# Reading a nanobody interface with a PqqD family protein

The target is a PqqD family protein from Eubacteriales, or possibly one domain of it.

Target sequence: MRTNKDFVKRNIGGENILVAVGDASQIFNGMISLNTVASFIWDNVDECGDVDKLVKRVLETFEIDEETARKDVEGFTGEFMQLGMIIEN

Its binding site combines helical residues (Ile27, Ala38, Phe76, Glu79, Phe80, Gln82 and Leu83) with loop residues (Phe28 through Asn35, and Met85). The binder is a nanobody, numbered sequentially rather than by an antibody scheme.

Starting nanobody: QVQLVESGGALVQPGGSLRLSCAASGFTVSTGYMRWYRQAPGKEREWVAGMIPSLGSISYEDSVKGRFTISRDDARNTVYLQMNSLKPEDTAVYYCNVYRKREYWGQGTQVTVSS

All structures and binding outcomes here are computational estimates, and none has been measured. Each variant is built from, and compared with, the best design so far.

## 1. Ser59→Asn and Tyr99→Val

In the binder, CDR2 Ser59 grazes target Gly30, while CDR3 Tyr99 packs against target Ile27, Phe28 and Leu83. Predicted binding is much weaker, with no reliable binding pose. Valine may cover that hydrophobic patch poorly, though either substitution could be responsible.

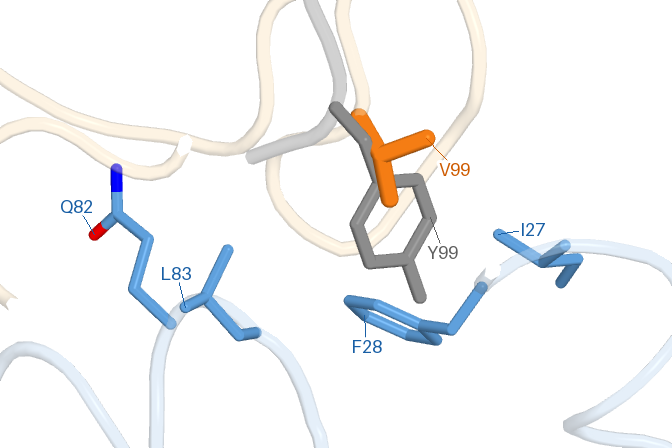
Tyr99→Val near target Ile27, Phe28, Gln82 and Leu83, with the old side chain gray, the new one orange and target residues blue. In every panel, a dashed line is a polar contact in that particular model; the description keeps to bonds found in a majority of the models.

## 2. Ser30→Thr and Gly56→Asn

Neither binder Ser30 (CDR1) nor Gly56 (CDR2) makes steady contact with the target. The modelled interaction gets stronger, and both substitutions are carried forward. Thr30 only brushes target Glu79 and Asn56 has no lasting contact, so the contacts do not explain the gain.

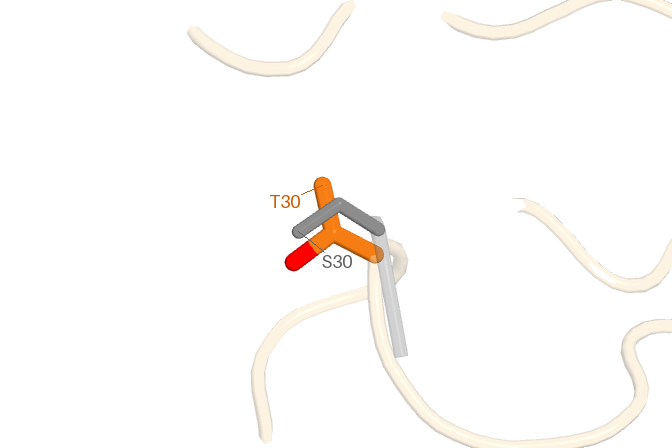
Ser30→Thr, with no target residue close enough to draw.

## 3. Gly32→Glu and Ser59→Ala

Binder Gly32, in CDR1, hydrogen-bonds through its backbone to target Glu79, while Ser59 skims target Asn29, Gly30 and Met31. The calculation strongly disfavors this pair and finds no dependable pose. Glutamate might crowd or repel Glu79, but its effect is not isolated.

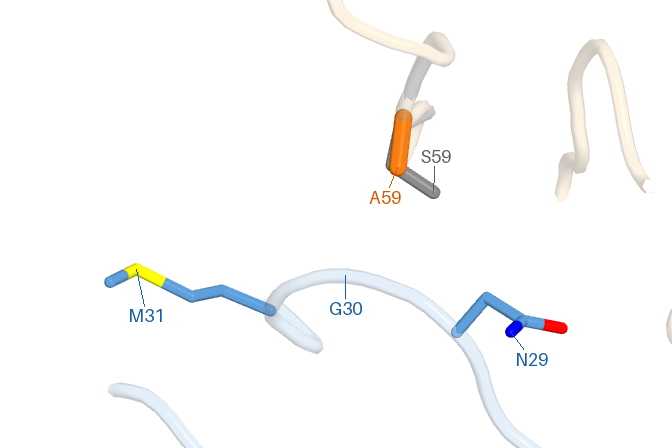
Ser59→Ala beside target Asn29, Gly30 and Met31, overlaid on the earlier pose.

## 4. Gly32→Asn and Tyr99→Trp

These substitutions replace the glycine bonded to target Glu79 and the tyrosine on the Ile27, Phe28 and Leu83 patch. Predicted binding weakens sharply, leaving the nanobody's placement uncertain. Both add bulk, which either position may lack room for.

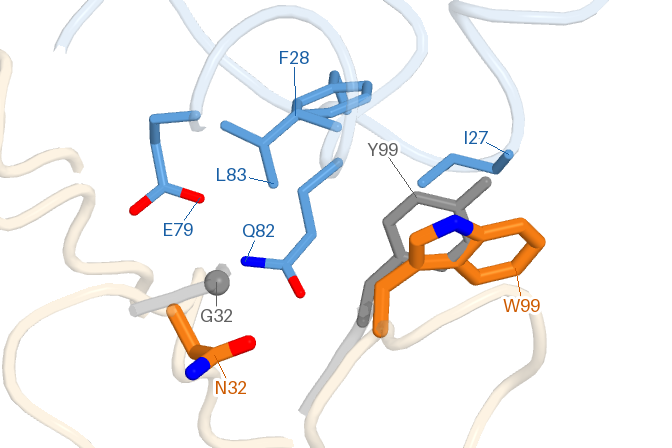
Tyr99→Trp and Gly32→Asn with target Ile27, Phe28, Glu79, Gln82 and Leu83, overlaid on the earlier pose.

## 5. Tyr33→Ser

Binder Tyr33, in CDR1, lies against target Phe28 and hydrogen-bonds to the Asn29 backbone. Serine is predicted to weaken binding greatly, and no convincing complex emerges. It keeps a hydroxyl, but presumably lacks the ring and reach that let tyrosine do both jobs.

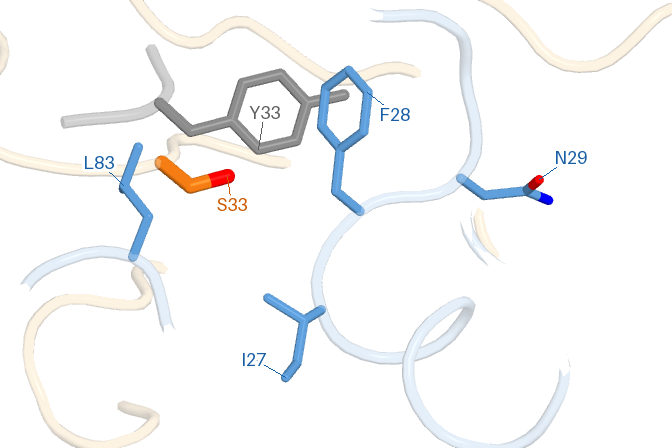
Tyr33→Ser near target Ile27, Phe28, Asn29 and Leu83.

## 6. Leu55→Tyr

Binder Leu55, in CDR2, nestles among target Leu34, Phe76 and Phe80. The modelled interaction gets far weaker, without a settled pose. A likely cost is pushing tyrosine's polar hydroxyl into a hydrophobic pocket.

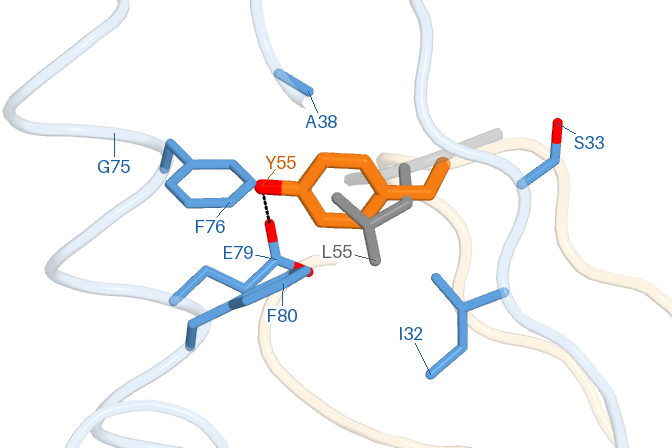
Leu55→Tyr with target Ile32, Ser33, Ala38, Phe76, Glu79 and Phe80.

## 7. Ser57→Asp and Tyr99→Ala

Binder Ser57, in CDR2, touches target Ser33 and hydrogen-bonds to its backbone, while Tyr99 covers Ile27, Phe28 and Leu83. This variant is heavily disfavored by the calculation and has no clear placement. Aspartate may disrupt the bond and alanine removes the ring, so either could matter.

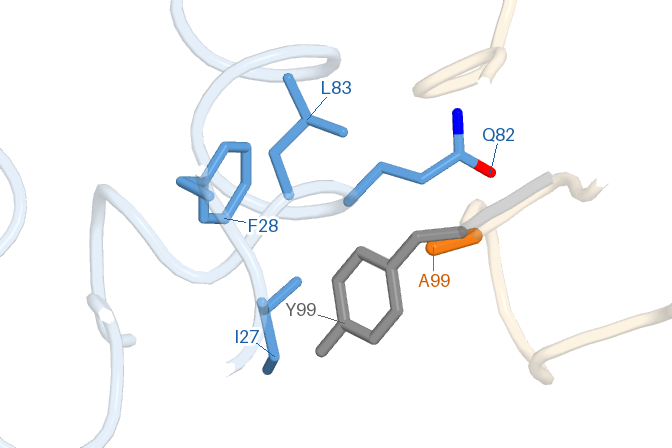
Tyr99→Ala near target Ile27, Phe28, Gln82 and Leu83, overlaid on the earlier pose.

## 8. Tyr99→Lys

Here binder Tyr99, on target Ile27, Phe28 and Leu83, changes alone. Predicted binding is much weaker, and the pose is unresolved. A flexible, charged chain probably makes a poor substitute for a flat ring on this nonpolar surface.

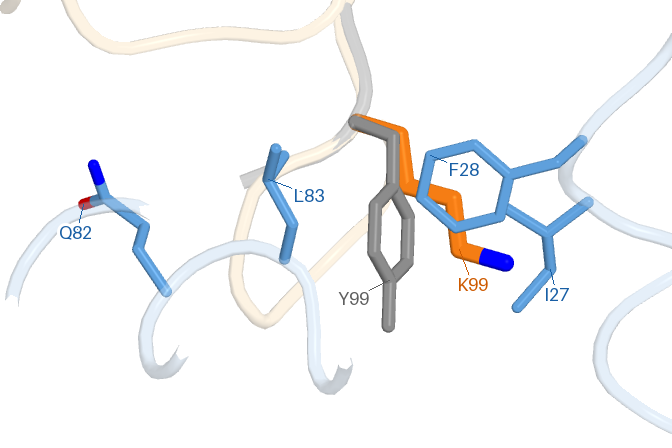
Tyr99→Lys near target Ile27, Phe28, Gln82 and Leu83, overlaid on the earlier pose.

## 9. Ser54→Arg and Tyr99→Lys

Lysine again replaces binder Tyr99, now alongside a change at CDR2 Ser54, which touches and hydrogen-bonds to target Glu79. The pair is predicted to weaken binding severely, with no trustworthy pose. Arginine could in principle pair with Glu79, but Lys99 alone causes a large loss, so we learn little about position 54.

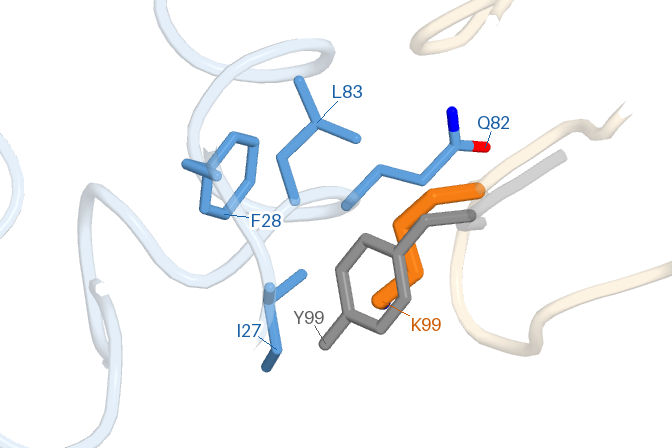
Tyr99→Lys with target Ile27, Phe28, Gln82 and Leu83.

## 10. Leu55→Phe

We return to binder Leu55, among target Leu34, Phe76 and Phe80. Predicted binding is stronger, and this variant becomes the best design so far.

Phe55 keeps those contacts and adds target Ala38, Glu79, Leu83 and Met85, apparently filling the pocket more completely. Phenylalanine differs from tyrosine only in lacking the hydroxyl, which suggests that the pocket welcomes a ring but not a polar extension.

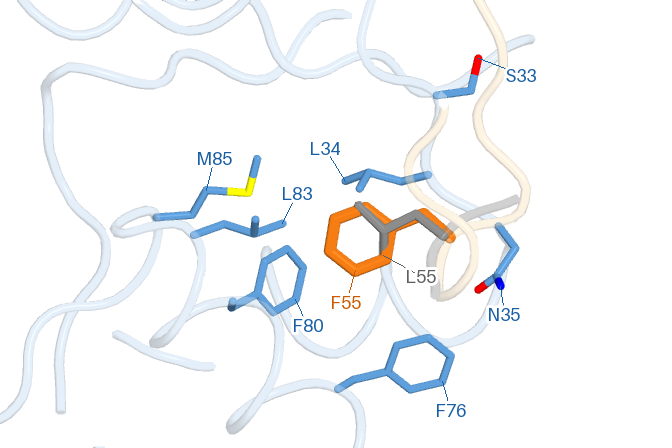
Leu55→Phe with target Ser33, Leu34, Asn35, Phe76, Phe80, Leu83 and Met85.

## 11. Ile52→Leu

Binder Ile52, in CDR2, sits against target Phe28, Ile32 and Leu83. The calculation strongly disfavors leucine and yields no reliable arrangement. These residues are hydrophobic isomers, so shape is the likely issue: isoleucine branches nearer the backbone.

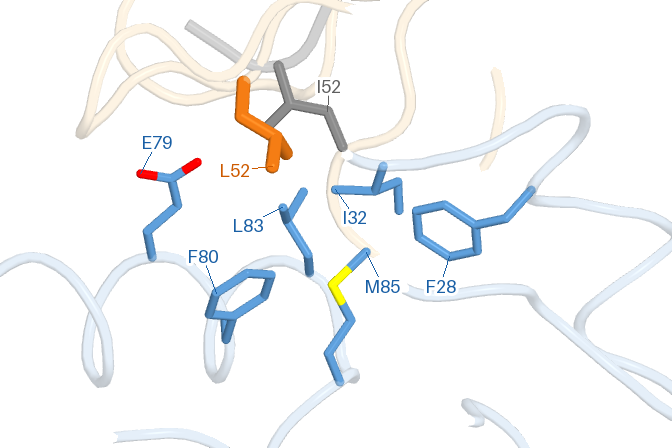
Ile52→Leu among target Phe28, Ile32, Glu79, Phe80, Leu83 and Met85.

## 12. Ser54→Val and Arg100→Gln

Binder Ser54 touches and hydrogen-bonds to target Glu79, and CDR3 Arg100 does likewise with target Gln82. Predicted binding is about the same, and the pair is not kept.

Both hydrogen bonds disappear, but Val54 meets Phe76 and Glu79, and Gln100 still rests on Gln82. Binder Ile52 gains contact with Glu79, while Phe55 loses Leu83. The bonds may be dispensable, or new packing may offset their loss.

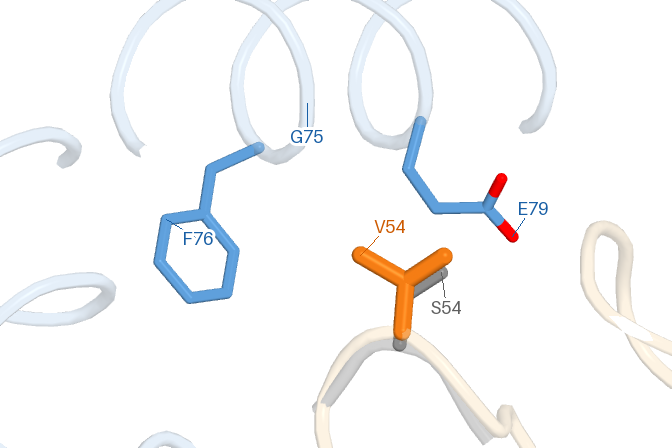
Ser54→Val beside target Gly75, Phe76 and Glu79.

## 13. Arg35→Ile and Ser59→Val

Binder Arg35, in CDR1, hydrogen-bonds to the backbone of target Ile27, while Ser59 lightly touches Asn29 through Met31. The modelled interaction gets much weaker, with no dependable pose. Isoleucine's side chain cannot donate that bond, although Val59 may also contribute.

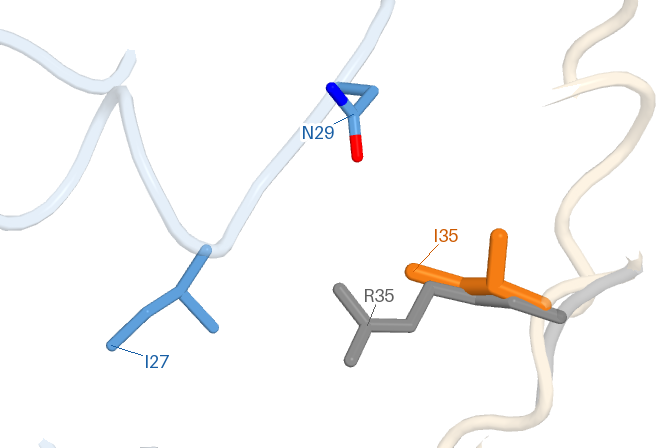
Arg35→Ile near target Ile27 and Asn29, overlaid on the earlier pose.

## 14. Tyr33→Asn and Arg35→Tyr

Binder Tyr33 and Arg35 bond to the target backbone at Asn29 and Ile27 respectively, and Tyr33 also contacts Phe28. Predicted binding falls steeply, and no clear pose remains. Both replacements can donate hydrogen bonds, but one or both may have unsuitable geometry.

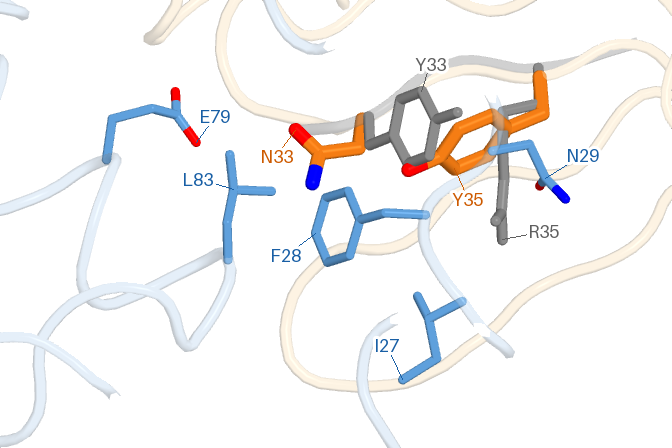
Tyr33→Asn and Arg35→Tyr with target Ile27, Phe28, Asn29, Glu79 and Leu83, overlaid on the earlier pose.

## 15. Tyr33→Met

Methionine replaces the binder tyrosine that contacts target Phe28 and bonds to Asn29. This substitution is predicted to weaken binding greatly.

Met33 still touches Phe28, but the Asn29 bond is gone and the nanobody shifts. Binder Phe55 gains target Ile32, while Ser57 gains Phe28 and a bond to the Met31 backbone. However, binder Gly32 loses its Glu79 bond, Ile52 loses Leu83, and Phe55 loses Leu34. Tyrosine thus seems to help position the whole interface.

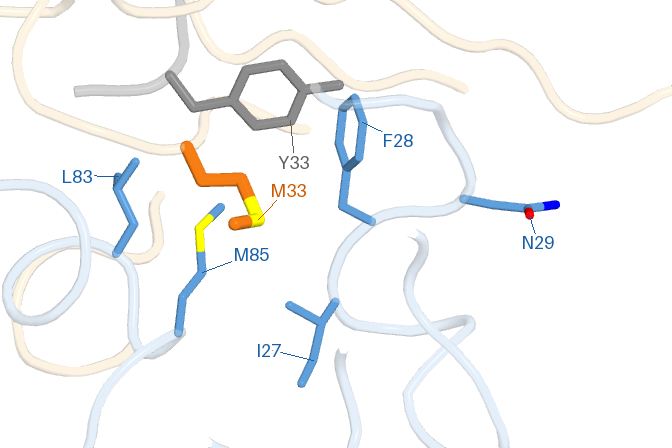
Tyr33→Met near target Ile27, Phe28, Asn29, Leu83 and Met85.

## 16. Thr31→Tyr

Binder Thr31, in CDR1, makes only glancing contact with target Glu79 and Gln82. The modelled interaction is essentially unchanged, so threonine stays. Tyr31 leans on Glu79, but binder Arg100 loses its bond and packing with Gln82, perhaps cancelling any benefit.

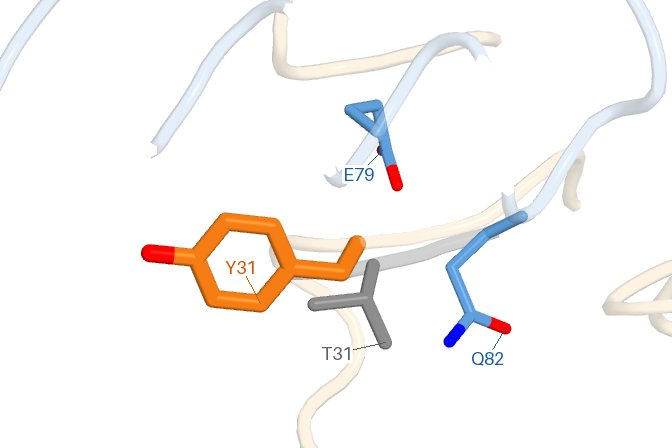
Thr31→Tyr beside target Glu79 and Gln82.

## 17. Arg35→Glu

Binder Arg35, bonded to the target Ile27 backbone, now changes alone. Glutamate is strongly disfavored by the calculation, with no credible pose. Being shorter and negatively charged, it probably cannot replace arginine as a donor to a backbone carbonyl.

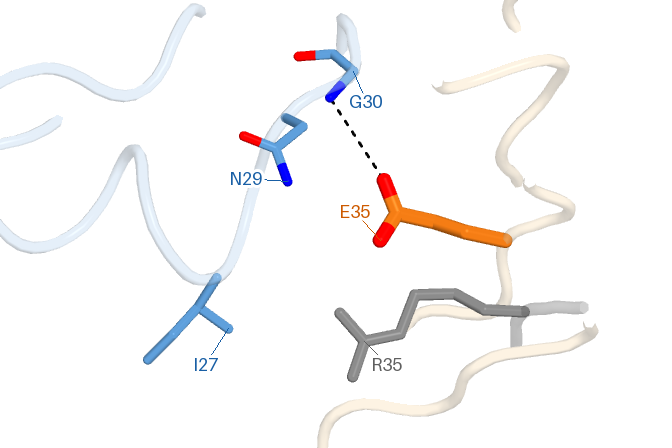
Arg35→Glu near target Ile27, Asn29 and Gly30.

## What this target wants

The best design overall is variant 10, carrying Ser30→Thr, Gly56→Asn and Leu55→Phe. Its predicted binding is far stronger than the starting nanobody's, and its modelled interface is moderately confident.

Final nanobody: QVQLVESGGALVQPGGSLRLSCAASGFTVTTGYMRWYRQAPGKEREWVAGMIPSFNSISYEDSVKGRFTISRDDARNTVYLQMNSLKPEDTAVYYCNVYRKREYWGQGTQVTVSS

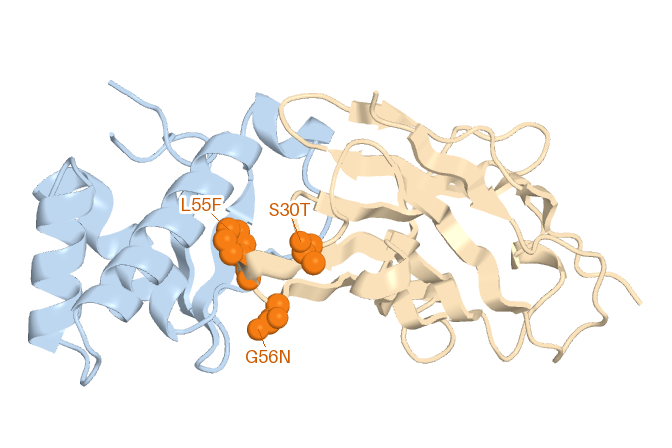
The final complex, with the target pale blue, the binder pale orange and the changed side chains as orange spheres.

The predictions favor closely matched hydrophobic shapes: binder Phe55 in the pocket around target Leu34, Phe76 and Phe80, Ile52 against Phe28, Ile32 and Leu83, and Tyr99 over Ile27, Phe28 and Leu83. They also favor binder Tyr33 and Arg35, long hydrogen-bond donors that reach the target backbone. Keeping binder Gly32, Ser57 and Ser59 is prudent, although none is changed alone, and Thr30 and Asn56 are supported only as a pair.

Binder positions 31, 54 and 100 appear more forgiving. The calculations argue against adding a hydroxyl to the ring at 55, moving the branch at 52, removing the ring at 33 or 99, and reversing the charge at 35.